A methionine in a loop, flanked by a glycine and a serine, stood out in an otherwise helical site on the target, an aspartyl-phosphate phosphatase of the Spo0E family.

Target sequence: MTTALTYDACLEKIESLREKMIHAAAKHGMSHPLVLDYSQELDRAHNLAMMHNNNQGKNKPLKEAFEF

Starting minibinder, 78 residues: PSIVEVLIEIALELLREVTKVTEKNADELEEPMEKFEDFIDEFEDEDELDEEEIEAAKKFARSILRRIKRFLRRLKKQ

Co-folded model of the target and the binder:
Amino acid sequence: MTTALTYDACLEKIESLREKMIHAAAKHGMSHPLVLDYSQELDRAHNLAMMHNNNQGKNKPLKEAFEF
Amino acid sequence: PSIVEVLIEIALELLREVTKVTEKNADELEEPMEKFEDFIDEFEDEDELDEEEIEAAKKFARSILRRIKRFLRRLKKQ
């Protein structure tokens, strides 16, 4: 089964969303719905990246890696 | 870059840095996060015209810091 994103893909998505969010905030303002949408996508990508980083990869179940 | 962009950029850089953190080096982010939080609290609008945008950016930056702090606490407990 392929996960939605690998660690490297998560990092690329975080970089892309960071740039999009900064651009949208500068162009439209912090209250614009696009800024909120990008922030929410960024939170999800960040959570996935943190899971990959702390688990030493995708071969271990999250629960076992986290308690090891 | 405007102060709004700076606030967003620093907050997101810290968020990115936390993805590289393990239990071993999690403490390395505490000082930069504290300094950024102090900056947010102590910064006053000097000559920026968009007071509402600056306050929104500060609110966003604080929410990011709160999220990172919560994650680091759970990482250390687990």
């Amino acid at each position: 089964m392929t996960t939605a994103l690998t660690y490297d893909a998560c990092l690329e998505k975080i970089e892309s969303l960071r740039e999009k969010m900064i651009h949208a905030a500068a162009k439209h303002g912090m209250s614009h719905p696009l800024v909120l949408d990008y922030s929410q996508e960024l939170d999800r990508a960040h959570n996935l990246a943190m899971m990959h980083n702390n688990n030493q990869g995708k071969n271990k179940p999250l629960k076992e890696a986290f308690e090891f | 870059p405007s102060i709004v962009e700076v606030l967003i950029e620093i907050a997101l850089e810290l968020l990115r840095e936390v993805t590289k953190v393990t239990e071993k080096n999690a403490d390395e982010l505490e000082e930069p996060m504290e300094k950024f939080e102090d900056f947010i609290d102590e910064f006053e609008d000097e000559d920026e015209l968009d007071e509402e945008e600056i306050e929104a950016a500060k609110k966003f930056a604080r929410s990011i810091l709160r999220r990172i702090k919560r994650f680091l606490r759970r990482l250390k407990k687990q």

All structures were computed, and all outcomes were judged from the modelled interfaces rather than measured. Each candidate was made from the best design so far, called the parent sequence, and compared with it.

The first candidate carried E5M, T19V and E53D; predicted affinity increased relative to the starting design, which had no reliable placement on the target. On binder helix 1, Met5 lay against target Ile22, Ala25 and Ala26, and Val19 against target Tyr7, Leu11 and Met50. On helix 3, Asp53 hydrogen-bonded to the target loop at Met30 and Ser31. Nonpolar side chains plausibly suited the two greasy patches, and aspartate the loop backbone, but their effects could not be separated. All three mutations were carried forward.

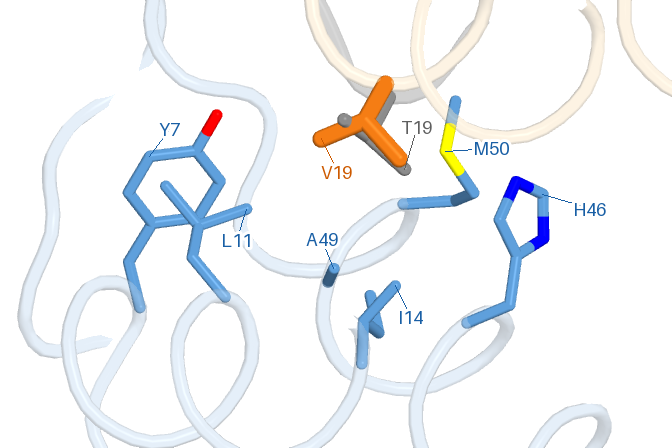
T19V, with the old side chain in gray, the new one in orange, and target Tyr7, Leu11, Ile14, His46, Ala49 and Met50 in blue. The close-ups each come from a single predicted structure, whose polar contacts are dashed; the discussion ignores those that don't recur across predictions.

Next came R67T, which tended to worsen predicted binding. Arg67, on binder helix 3, had formed a salt bridge with target Asp43 and a hydrogen bond with target Asn47. With threonine, the binder's placement became uncertain, probably because a short, neutral side chain could supply neither the reach nor the charge. Arg67 stayed.

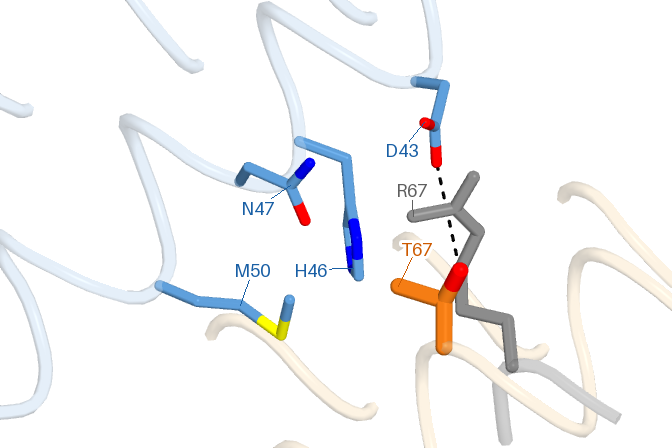
R67T beside target Asp43, His46, Asn47 and Met50.

With E9D, L15Y and A56L in place, modelled binding was about the same as for the parent sequence. Asp9 made a salt bridge with target Arg18, which Glu9 had only grazed. Leu15 had rested on target Leu42 and His46, whereas Tyr15 kept His46 and hydrogen-bonded to target Asp43. Leu56 added target Ser31 to the alanine's contact with Met30. Losses elsewhere, including binder Leu12 against target Ile22, may have offset these gains. None of the mutations was kept.

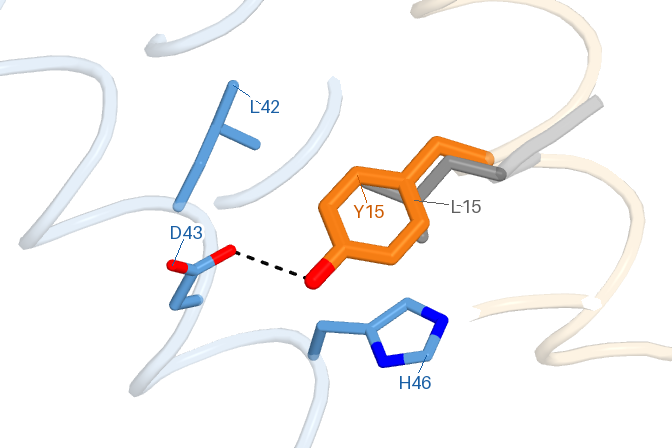
L15Y with target Leu42, Asp43 and His46.

Another candidate carried K20P; computed affinity matched that of the parent sequence. Lys20, on binder helix 1, had no lasting target contact, and proline only brushed target Tyr7 and Asn53. Proline usually strains a helix, but may have been tolerated this near its end. It was not adopted.

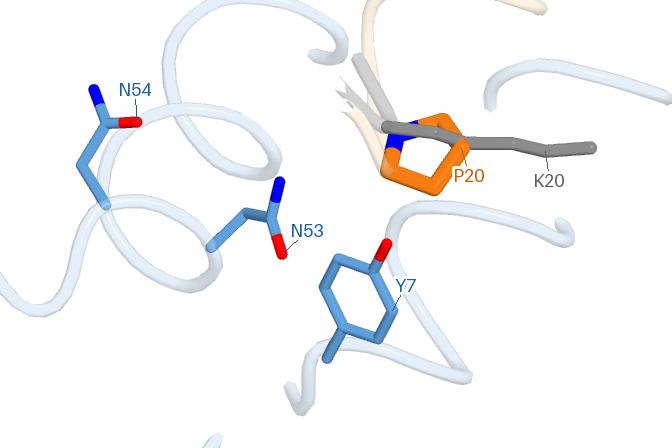
K20P near target Tyr7, Asn53 and Asn54.

Then came L12Q, A56V and Q78V, which greatly worsened predicted binding and left no dependable model of the complex. Binder Leu12 had contacted target Arg18 and Ile22, Ala56 had touched target Met30, and the terminal Gln78 had no steady partner. A polar amide at position 12 or a branched valine in helix 3 could have been responsible. All three were dropped.

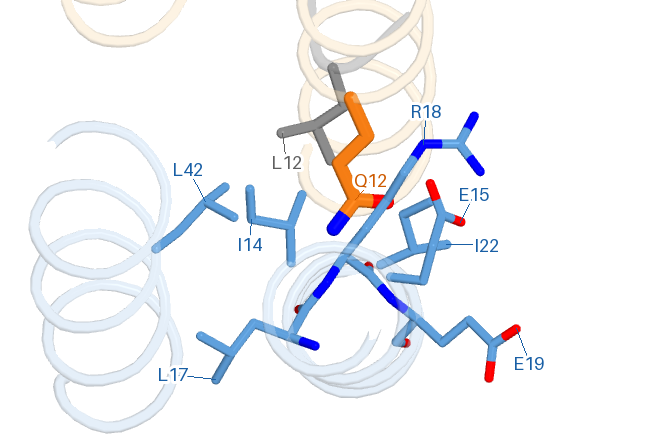
L12Q laid onto the parent's pose, among target residues including Ile14, Leu17, Arg18, Ile22 and Leu42.

With E23K in place, expected binding was about the same as before. Neither glutamate nor lysine at this binder loop position held on to the target, which probably explained why reversing the charge mattered so little. Binder Arg67 picked up a contact with target His46, but the parent sequence stood.

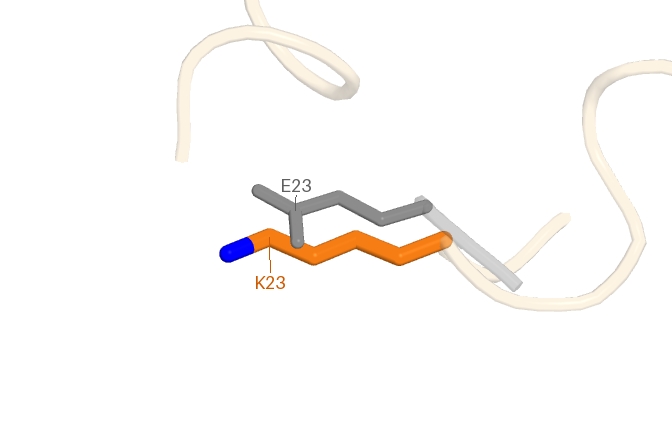
E23K, with no target residue close enough to be drawn.

A candidate combined I8F, A57Y and F71L; predicted affinity fell far below that of the parent sequence. Binder Ile8 had leaned on target Met30, Ala57 had skimmed the same residue, and Phe71 had met target Met50. The candidate could not be placed with confidence and was set aside. Two new aromatic rings may have crowded the loop methionine, although no mutation was isolated.

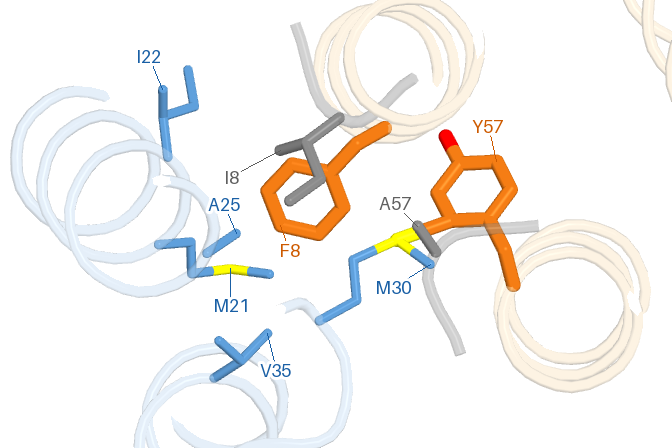
I8F and A57Y with target Met21, Ile22, Ala25, Met30 and Val35.

Next was I8N alone, which sharply worsened computed binding and was rejected. Where isoleucine had sat against target Met30, asparagine gave no settled arrangement of the two chains. This suggested that binder position 8 needed a hydrophobic side chain, since an amide gives up water beside a methionine and gains little in return.

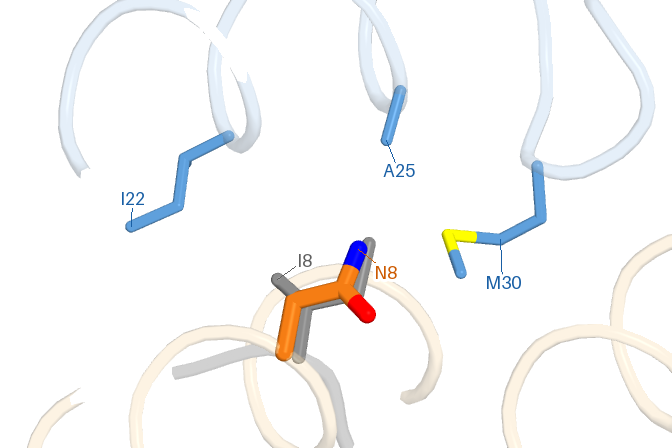
I8N facing target Ile22, Ala25 and Met30.

With M5K in place, predicted binding was weaker than for the parent sequence. Binder Met5 had covered target Ile22, Ala25 and Ala26, whereas lysine left the binding geometry in doubt. The starting design, with glutamate here, had been uncertain too, so this nonpolar patch seemed to disfavor either charge. Met5 was retained.

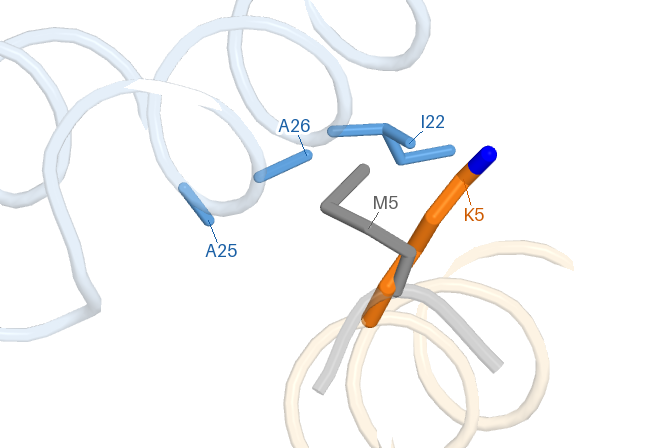
M5K beside target Ile22, Ala25 and Ala26.

The following candidate carried E13D; modelled affinity increased relative to the parent sequence. Both acids formed a salt bridge from binder helix 1 to target Arg18, and with aspartate, binder Arg16 also settled against that arginine. The shorter side chain may have held the charge pair in a more favorable position. E13D was carried forward.

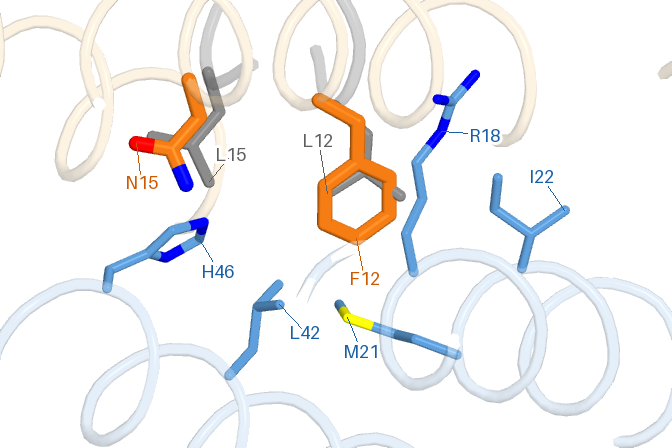
L12F and L15N with target Arg18, Met21, Ile22, Leu42 and His46.

The candidate bearing L12F, L15N and F71I had been tried just before E13D, on the parent sequence that still held Glu13, and it tended to worsen predicted binding. Binder Leu12 had contacted target Arg18 and Ile22, Leu15 target Leu42 and His46, and Phe71 target Met50. No trustworthy interface remained. Losing nonpolar surface at position 15 was one possible cause, but the mutations were not separated. None was kept, so E13D was the only addition to the parent sequence from these two candidates.

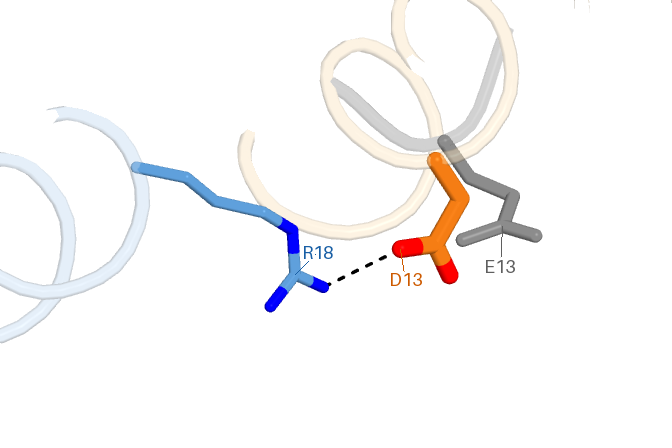
E13D with target Arg18.

With I8Y, V19M and F60L in place, computed binding was far weaker, and the binder's position was unresolved. Binder Ile8 and Phe60 had both met target Met30, with Phe60 also on Met21, while Val19 had nestled among target Tyr7, Leu11, His46 and Ala49. Extra bulk at positions 8 and 19, or the missing ring at 60, could each have spoiled the fit. The candidate was discarded.

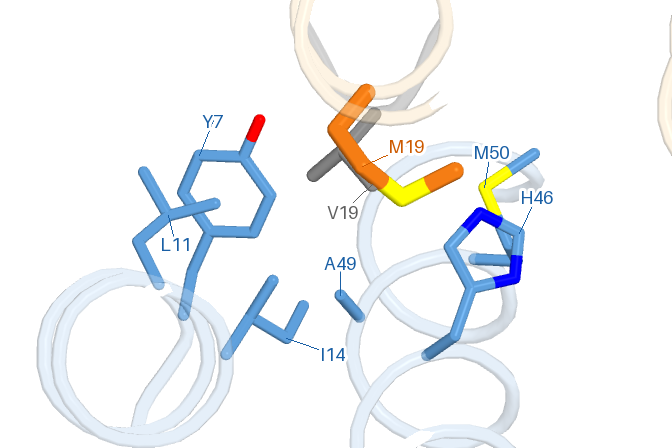
V19M laid onto the parent's pose, with target Tyr7, Leu11, Ile14, His46, Ala49 and Met50.

Another candidate combined L15F, A56R and F60S; predicted affinity decreased steeply, with no reliable complex. Binder Leu15 had lain on target Leu42 and His46, Ala56 on target Met30, and Phe60 on target Met21 and Met30. Tyrosine at 15 and leucine at 56 had been tolerated earlier, so the new charge or the loss of Phe60 seemed likelier causes than added size alone. The parent sequence was unchanged.

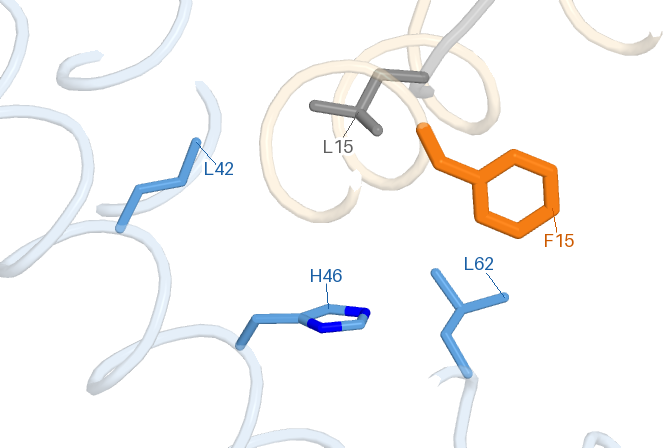
L15F with target Leu42, His46 and Leu62.

Then came V18S, which greatly improved modelled binding. Valine on binder helix 1 had simply rested against target His46, whereas serine hydrogen-bonded to it. A small hydroxyl probably suited the polar imidazole ring better than methyl groups did. Binder Phe60 also gained contact with target Ser39, and Arg67 with target Asp43, while binder Arg16 and Val19 lost some packing. V18S joined the parent sequence.

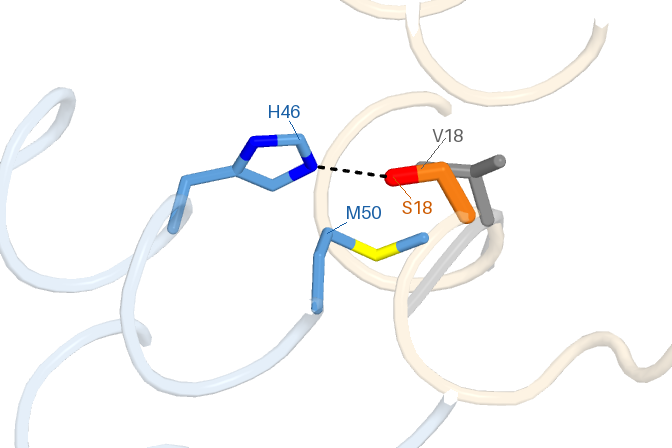
V18S beside target His46 and Met50.

With F71I alone in place, predicted binding was about the same as for the parent sequence. Phe71, on binder helix 3, had touched target His46 and Met50, and isoleucine kept only Met50. Backbone hydrogen bonds to target Tyr7 and Asn53 were lost elsewhere. The ring appeared dispensable, but the candidate was not taken forward.

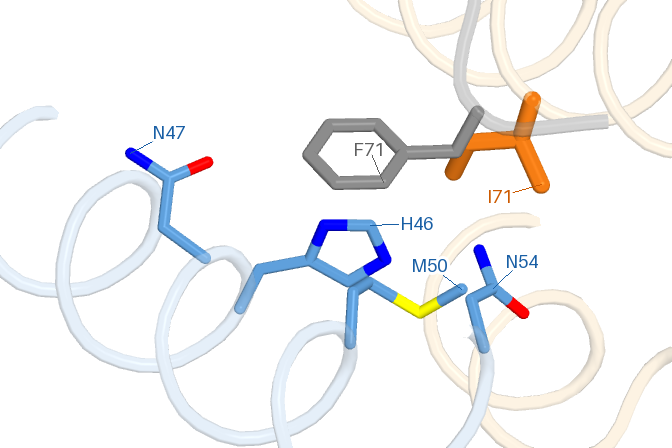
F71I with target His46, Asn47, Met50 and Asn54.

A further candidate carried V4F; expected affinity matched that of the parent sequence. Near the start of binder helix 1, phenylalanine kept the valine's contact with target Met30 and reached target Ala25 as well. Binder Asp53 lost its packing against Met30, however, so the mutation may only have traded one contact for another. Val4 stayed.

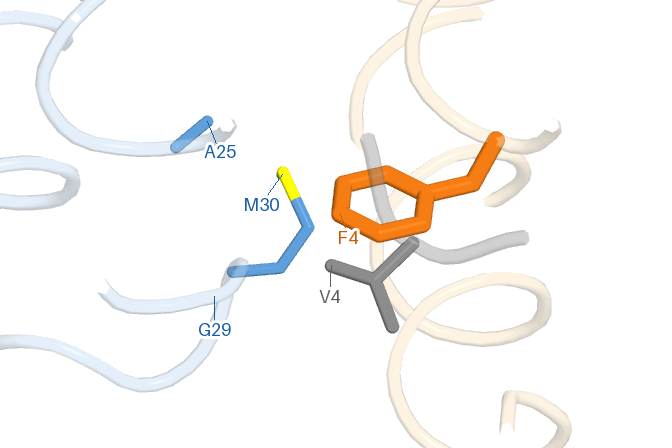
V4F near target Ala25, Gly29 and Met30.

Next were I8L, E9V and L15Q, which together tended to worsen computed binding. Binder Leu8 added target Met21 and Ile22 to the isoleucine's contact with Met30, and Val9 touched Ile22 as glutamate had. Gln15 kept target His46 but lost Leu42, and binder Arg67 lost its packing on target Asp43 and its hydrogen bond to His46. The losses around these residues may have outweighed the gains at position 8. None of the three was kept.

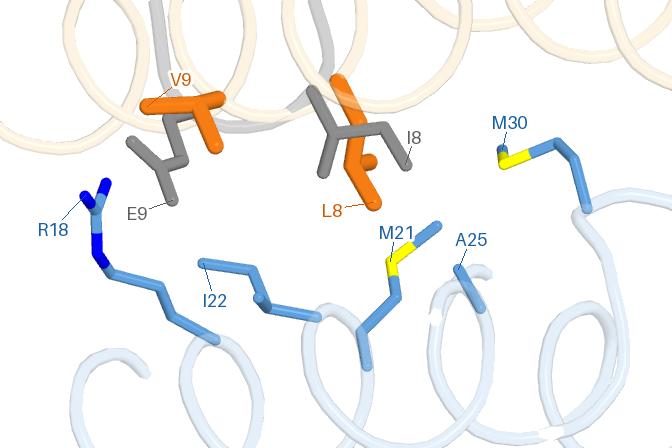
I8L and E9V with target Arg18, Met21, Ile22, Ala25 and Met30.

With K20E, F71I and L72I in place, predicted binding was stronger than for the parent sequence. Binder position 20 still only grazed target Tyr7 and Asn53, Ile71 kept target Met50 while giving up His46, and position 72 stayed off the interface. These contacts did not explain the gain, and F71I alone had been neutral. Binder Arg16 no longer sat close to target Arg18, which may have eased repulsion. All three mutations were carried forward.

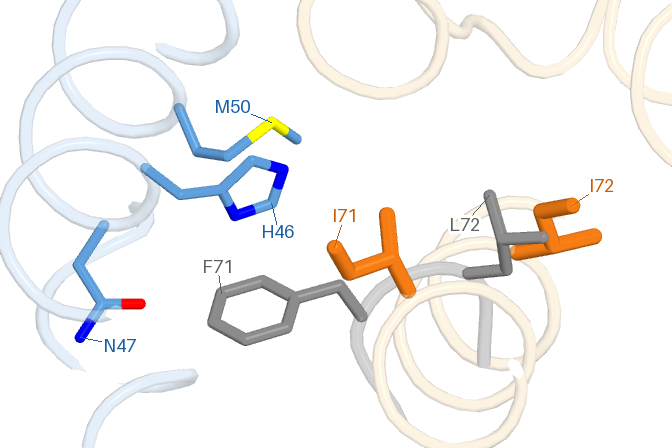
F71I and L72I with target His46, Asn47 and Met50.

The next candidate carried L12Y; modelled affinity increased relative to the parent sequence. Leucine on binder helix 1 had touched target Arg18 and Ile22. Tyrosine lay among target Ile14, Leu17, Arg18, Met21 and Leu42 and hydrogen-bonded to the Leu17 backbone. Binder Glu9 gained a salt bridge with Arg18, though Met5 lost target Ala25 and Ala26. The ring probably filled the space between target helices while the hydroxyl anchored it. Phenylalanine had been tried here only alongside other mutations, so the hydroxyl's share remained unknown. L12Y was kept.

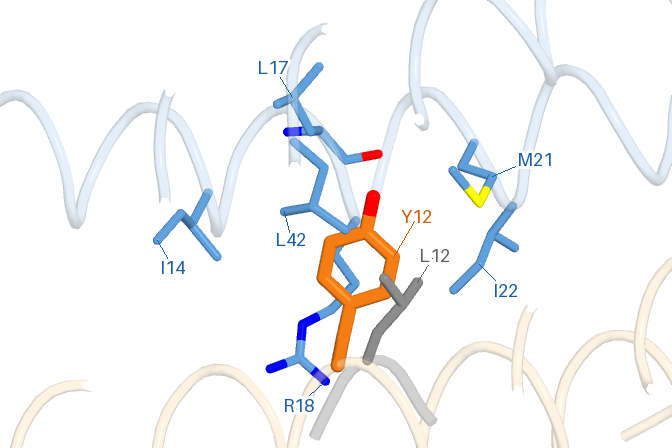
L12Y among target Ile14, Leu17, Arg18, Met21, Ile22 and Leu42.

The best design overall carried E5M, L12Y, E13D, V18S, T19V, K20E, E53D, F71I and L72I. It had a confidently modelled interface and was predicted to bind far better than the starting design.

Final sequence: PSIVMVLIEIAYDLLRESVEVTEKNADELEEPMEKFEDFIDEFEDEDELDEEDIEAAKKFARSILRRIKRIIRRLKKQ

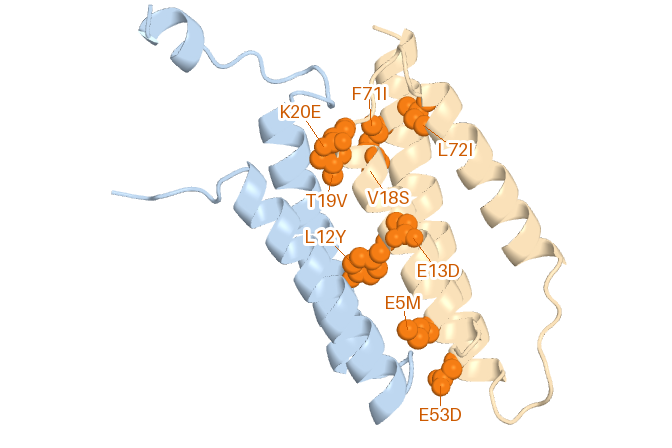
The whole final complex, with the target in pale blue, the binder in pale orange, and side chains that differ from the start as orange spheres.

The predictions favored a binder that laid hydrophobic side chains from helices 1 and 3 along the target. Binder Met5, Ile8 and Phe60, with alanines at 56 and 57, covered the region of target Met21, Ile22 and Met30. Tyr12 reached toward target Leu17, Leu15 met target Leu42, and Val19 lay against target Tyr7 and Leu11. Either phenylalanine or isoleucine at 71 served for target Met50. Around this core, the models favored matched polar partners: serine at 18 for target His46, arginine at 67 for target Asp43 and Asn47, acids at 9 and 13 for target Arg18, and aspartate at 53 for the loop backbone.

The predictions disfavored charge at binder position 5, a polar amide at 8 and a short neutral residue at 67. On the weaker evidence of combined mutations, they also argued against aromatic rings at 8, amides at 12 or 15, and replacing Phe60.